# Binding the strand edge of YbeY

How do you hold a protein by the edge of its sheet? The backbone offers hydrogen bonds, but the surrounding side chains mix hydrocarbon, aromatic rings and charge, and a partner has to accommodate them together. That is our problem with the endoribonuclease YbeY from Candidatus Mycoplasma haemohominis.

Here is the target: MDNYLERIFLIFLNRFNLINRKLFVEIGIFEADVIRKLNKRYRGKDLETDVLSFPMEPQSGEKLLGAVYFCYSIIENKYEDVLFGFCFLFAHSLLHLIGYEHNEEMFSIQDEIIREVFE

And here is our starting minibinder, 80 residues long: NSETFEKERLEFEADGKPLGPLFSRLLWSDDEDDDNYLAIVGADDLETLDEFMERFAKSGDKRLREVAKIYLGKEKAYAN

Co-folded model of the target and the binder:
Amino acid sequence: MDNYLERIFLIFLNRFNLINRKLFVEIGIFEADVIRKLNKRYRGKDLETDVLSFPMEPQSGEKLLGAVYFCYSIIENKYEDVLFGFCFLFAHSLLHLIGYEHNEEMFSIQDEIIREVFE
Amino acid sequence: NSETFEKERLEFEADGKPLGPLFSRLLWSDDEDDDNYLAIVGADDLETLDEFMERFAKSGDKRLREVAKIYLGKEKAYAN
């Protein structure tokens, strides 16, 4: 799994011409109760979710991306292929970290990244 | 690198506060001055994770300090 997440990160960095920047992403993989507590702490919602994204220092823009935290059990239940589920959500979350909202452009780029990592 | 991470984890767990089965995955470049890297962390108890990250923030290892900086510096989250 780590190799695929690293490949997605590198494809993403190249796609946005960020490879030479000082960028770091923290990935967390947690069980449902840890995710619920994090969701409550940072979004005020006492609910499980498949992924939480934490943009960091968006005003400095040039240095840090942030964190992406996954709920293992939800991804395992939601996706027949768990590796694909993690990769799909990671690409999705990286786009959120740089400010994309849900729209056709975001989903198109996400799909592009996923195709490249699995080709 | 992963050897340094495991050393810090084992020292933390020796204090009687285990992190859980999913912790201890870090993807490093071989060069400590490399500016692009990915860290994978896990835990089954949030309070223990908070305490571990406070220890990482004081580590002699730059990469562990960066993992902790991101964790402790979070302010706002977005869901899928």

The binder's third strand pairs with target V25, I27 and I29, while two helices and a tail cover the neighboring surface. Every structure and change in binding we discuss is computed, and none is confirmed by measurement. Each variant is built from, and compared with, the best design so far, which I call the working design.

## The paired strand and its neighbors

We begin with L38I, which the model says strengthens the interface. On the binder's third strand, leucine touches target L5, E6, F9, V25 and I27, and isoleucine keeps all but L5. Isoleucine branches close to the backbone, a shape that favors strands, so it may steady the pairing. Contacts also shift elsewhere, leaving the cause uncertain. L38I joins the working design.

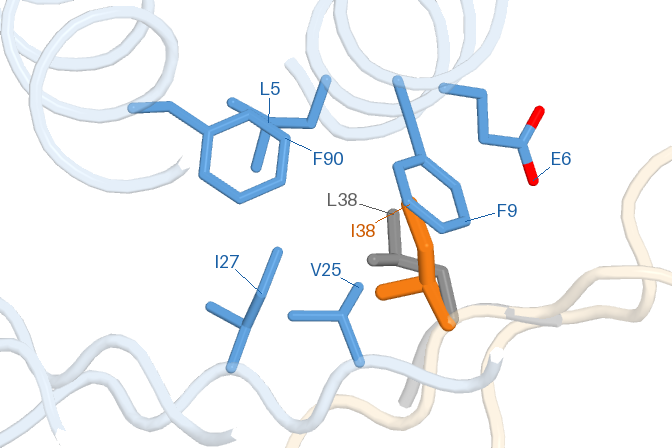
Binder L38I, with the old side chain gray, the new one orange, and target L5, E6, F9, V25, I27 and F90 blue. Throughout, dashed lines are the polar contacts of just the one model drawn; the text follows the consensus of the predictions, so the two can differ.

In the E66D variant, the predicted interaction is about the same. Shortening this acid on the binder's second helix removes a salt bridge to target K63 but preserves contact with F24 and L64. That bridge apparently contributes little. We keep E66.

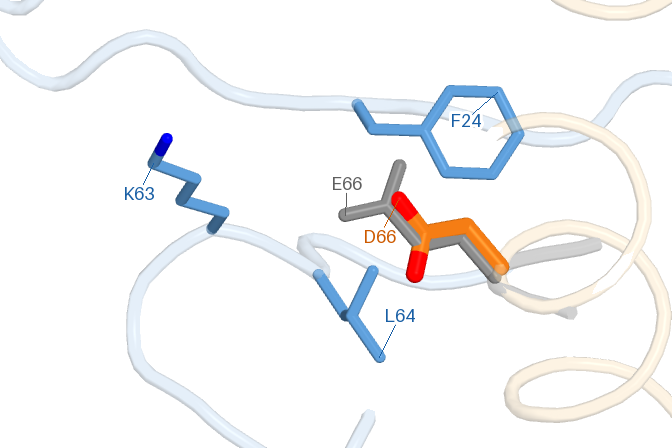
Binder E66D beside target F24, K63 and L64.

## The helices flanking the target's sheet

Now we evaluate L46F, and the result is a much looser predicted binder. From the binder's first helix, either side chain meets target K37, L38 and R41, so the local contacts do not explain the drop. Perhaps the larger, rigid ring fits awkwardly and disturbs the binder's seating; elsewhere, binder V67 loses target F24. Leucine stays.

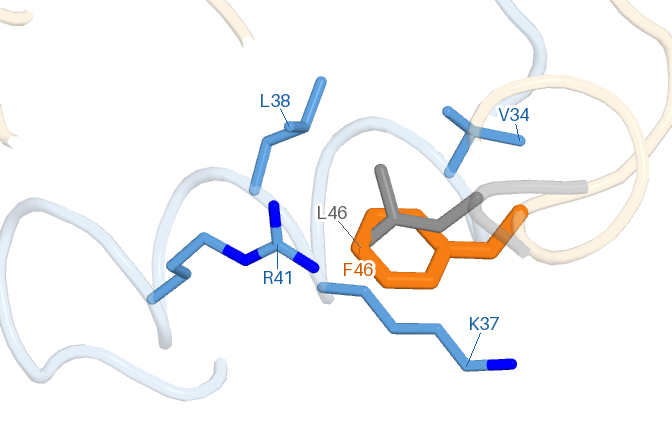
Binder L46F with target V34, K37, L38 and R41.

Predicted binding strength for R25N is lower than for the working design. Arginine on the binder's second strand lies against target D2 and forms a salt bridge with it. The shorter, neutral asparagine touches target E6 instead. Positive charge seems useful near this acidic patch, and we retain R25.

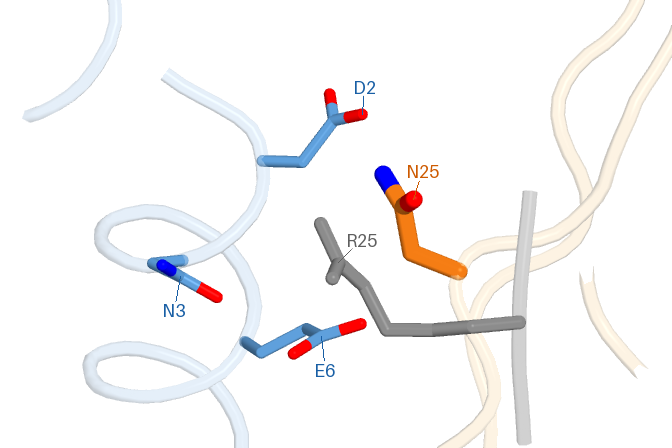
Binder R25N near target D2, N3 and E6.

For L46P, the model reports a weaker interface. Proline keeps target K37 and L38 but exchanges R41 for V34. It also lacks the backbone hydrogen-bond donor that helices generally use. Taken with phenylalanine, this suggests that leucine's reach and shape suit the site, so it stays.

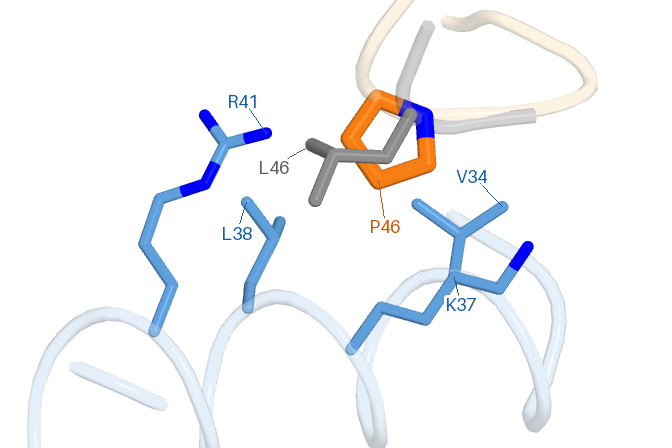
Binder L46P with target V34, K37, L38 and R41.

## The binder's loops and tail

With K74L, the computed interaction is strengthened. Lysine in the binder's tail rests among target Y42, F54 and Y69, and leucine keeps those same aromatic partners. The likely advantage is that it covers the rings without bringing a charge into a partly buried space. Binder Y71 also gains a hydrogen bond to target R41. We carry K74L forward.

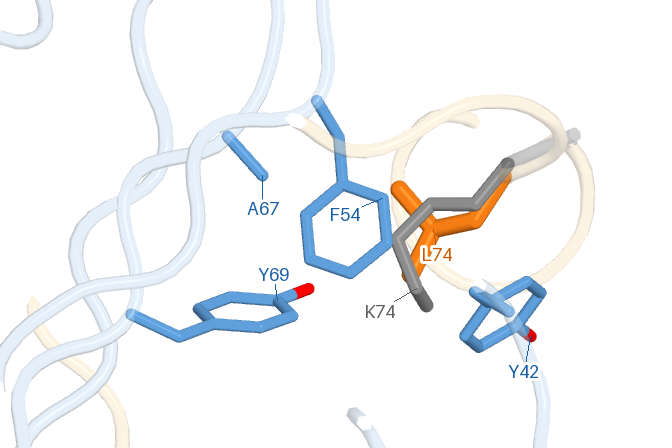
Binder K74L among target Y42, F54, A67 and Y69.

Next comes N36P, predicted to bind about as tightly as the working design. This loop asparagine touches target L13 and K22 and hydrogen-bonds to the backbone of I19 and L23. Proline gives those up for contact with target F24. The contacts alone do not explain why so little changes. We keep N36.

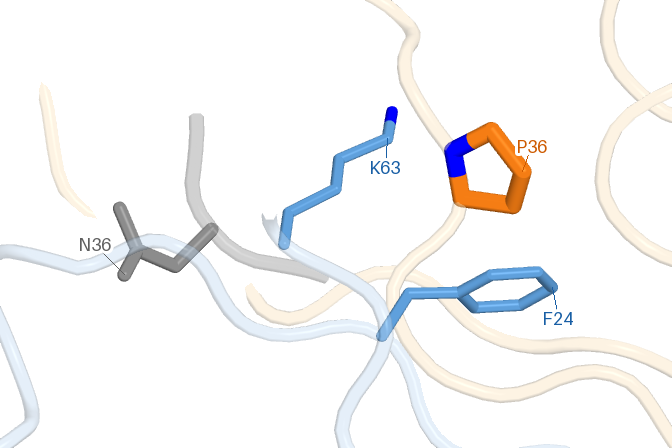
Binder N36P near target F24 and K63, with the old binder laid onto the new pose.

Modelled binding for K7R/E75D looks level with the working design. Neither lysine nor arginine at binder position 7, on the first strand, makes a lasting target contact, and either acid at tail position 75 only grazes target Y42. Both mutations conserve charge, and neither is adopted.

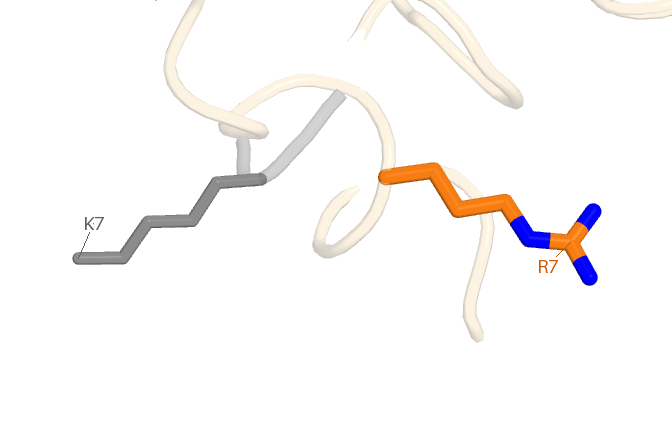
Binder K7R, with the old binder laid onto the new pose and no target residue close enough to draw.

The model says A77G leaves binding essentially intact. Alanine in the tail rests against target R43 and F54, whereas glycine makes a backbone hydrogen bond to R43. Elsewhere, binder R25 gains a salt bridge to target E6, and binder N80 a backbone hydrogen bond with target V51. These gains may offset the missing methyl group. A77 remains.

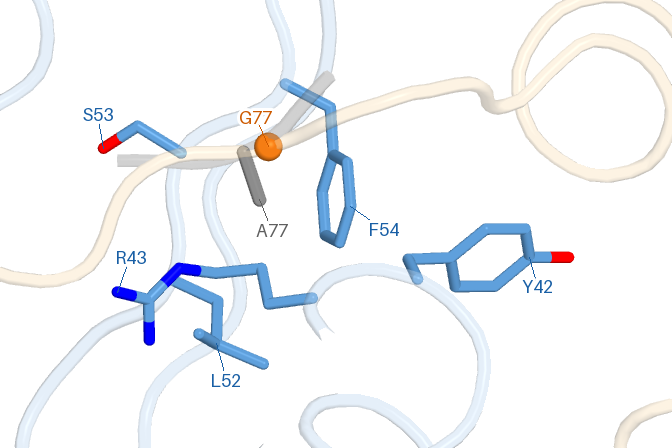
Binder A77G with target Y42, R43, L52, S53 and F54.

## The sheet face and the periphery

In the V41I variant, the predicted interaction is preserved. Both residues maintain the third strand's backbone bonds to target I27 and I29. Isoleucine also reaches target E26 and F30, but binder V67 loses target F24, perhaps an even trade. We keep valine.

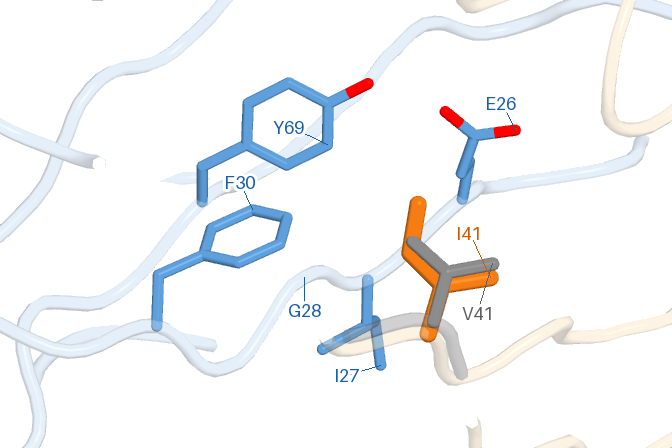
Binder V41I beside target E26, I27, G28, F30 and Y69.

Now consider L49R/E75W, which gives a far looser binder in the prediction. On the first helix, leucine's contact with target F30 gives way to arginine's salt bridge with E26 and hydrogen bond to Y69. In the tail, tryptophan meets target F54 and M56, where glutamate only brushed Y42.

Those additions sound attractive, but the binder shifts, and its V41 loses backbone pairing with target I29. The new contacts may come at the expense of the strand, although we cannot separate the two mutations. Both are dropped.

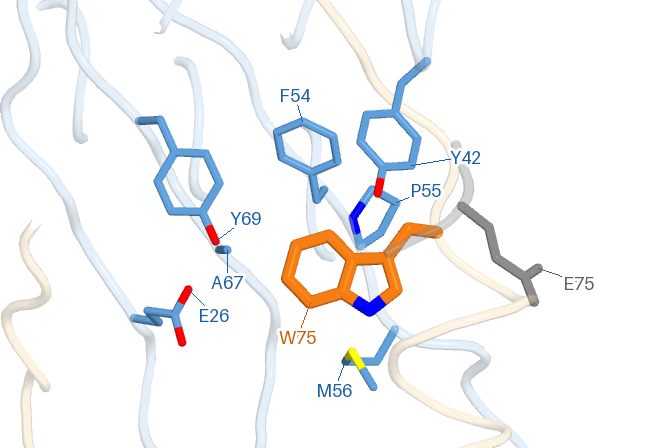
Binder E75W with target residues including Y42, F54, P55 and M56.

Computed binding strength for S2N seems unchanged. Neither residue at this position near the binder's amino terminus holds a contact with the target, which probably explains it. Serine stays.

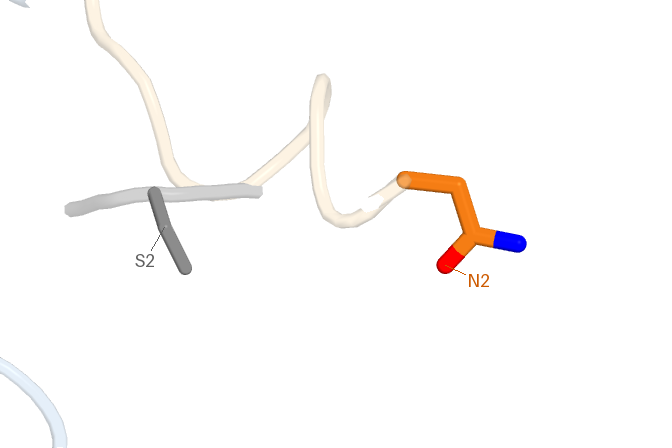
Binder S2N, with the old binder overlaid on the new pose and no target residue near enough to show.

According to the model, A39V/K69F weakens the interface. Valine keeps the third strand's backbone bonds to target V25 and I27 but loses alanine's contact with F24. On the second helix, phenylalanine fails to replace lysine's contact with target L64, and binder V67 and I70 lose contacts too. Either mutation could be unsettling that helix, and we take neither.

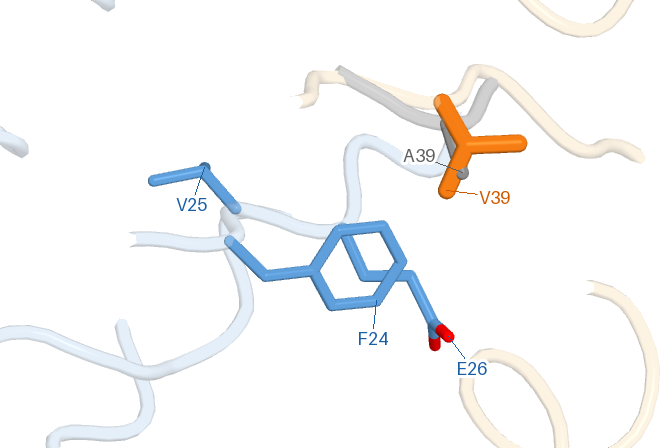
Binder A39V beside target F24, V25 and E26.

## Around the rim

In the D50M variant, the predicted interaction is greatly weakened. Aspartate on the binder's first helix forms a salt bridge with target R41, which neutral methionine cannot do. The model cannot place this variant reliably, so its contacts are unknown. I infer that the charge pair helps position the helix. We retain binder D50.

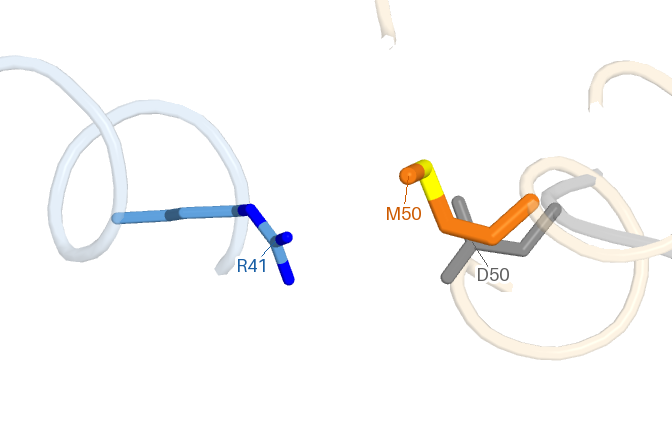
Binder D50M with target R41.

We turn to W28V/K62R and obtain a tighter predicted binder. At loop position 28, tryptophan has no settled target contact, while the smaller valine nestles against target I19. Position 62, on the second helix, has no lasting contact before or after. Binder F5 also gains target L10, and binder N36 gains target F9. The loop may sit better with valine, but neither mutation is tested alone, so credit belongs to the pair. Both enter the working design.

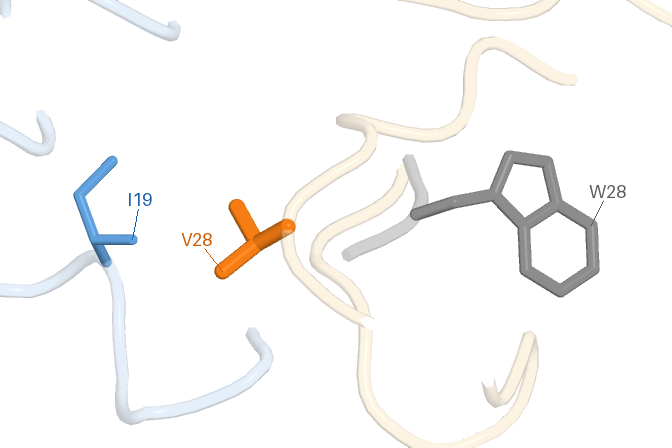
Binder W28V beside target I19, with the old binder laid onto the new pose.

Expected binding strength for A77Q is lower. Glutamine leaves alanine's partners, target R43 and F54, to touch M56 and hydrogen-bond to the backbone of P55. Farther away, binder F5 loses target F9 and L10, and binder K7 loses a salt bridge that the working design now makes with target D2. Since glycine is tolerated, position 77 seems to prefer something small. Alanine stays.

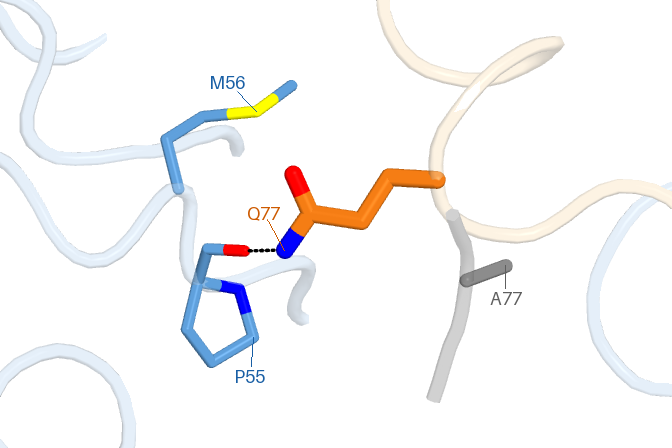
Binder A77Q near target P55 and M56, with the old binder overlaid on the new pose.

When N36P is tried on this working design, the model says it weakens the interface. Proline touches target F9, L10 and L13 but forfeits asparagine's hydrogen bonds to the backbone of I19, K22 and L23. Binder F5 also loses target E6, F9 and L10. Recall that the same mutation is neutral before W28V/K62R. The loop may now depend more on asparagine, so tolerance in one background need not carry into another. We keep N36.

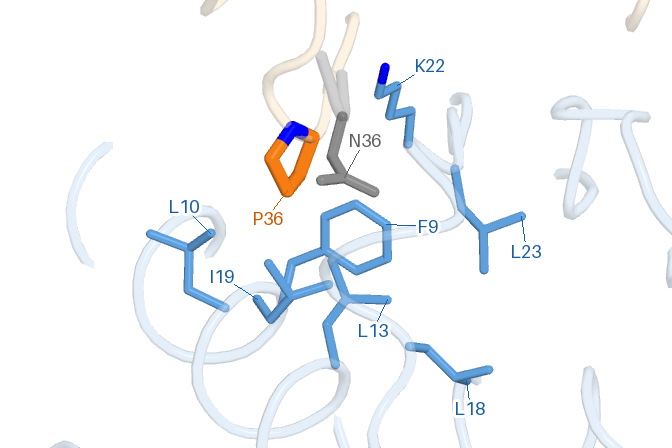
Binder N36P with target F9, L10, L13, L18, I19, K22 and L23.

## The whole interface

The best design carries W28V/L38I/K62R/K74L. It is predicted to bind far better than the start, and its interface is modelled with confidence.

Here is its sequence: NSETFEKERLEFEADGKPLGPLFSRLLVSDDEDDDNYIAIVGADDLETLDEFMERFAKSGDRRLREVAKIYLGLEKAYAN

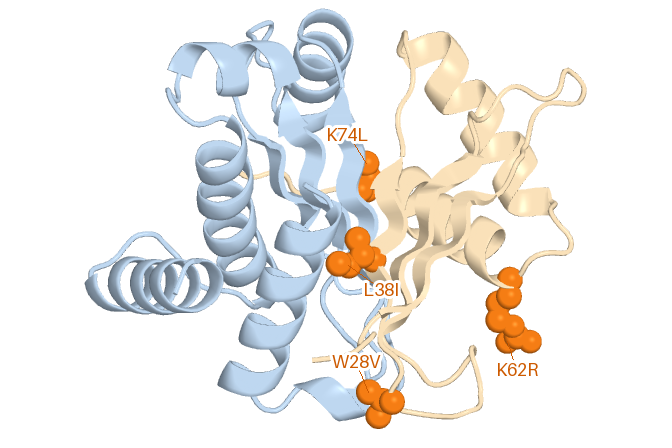
The final complex, with the target pale blue, the binder pale orange and the side chains of W28V/L38I/K62R/K74L as orange spheres.

So what does YbeY want? The predictions favor a binder strand, positions 37 to 41, paired along the target's edge, with isoleucine at 38. Around it, they favor leucine at binder 74 against the aromatic patch, leucine at binder 46 against the target helix, and a small residue at binder 77. They also favor an acid at binder 50 facing target R41, arginine over asparagine at binder 25, and a hydrogen-bonding binder N36 alongside the V28/R62 pair.

They argue against phenylalanine or proline at binder 46, against the A39V/K69F pair, and against new side-chain contacts that cost the strand its backbone pairing.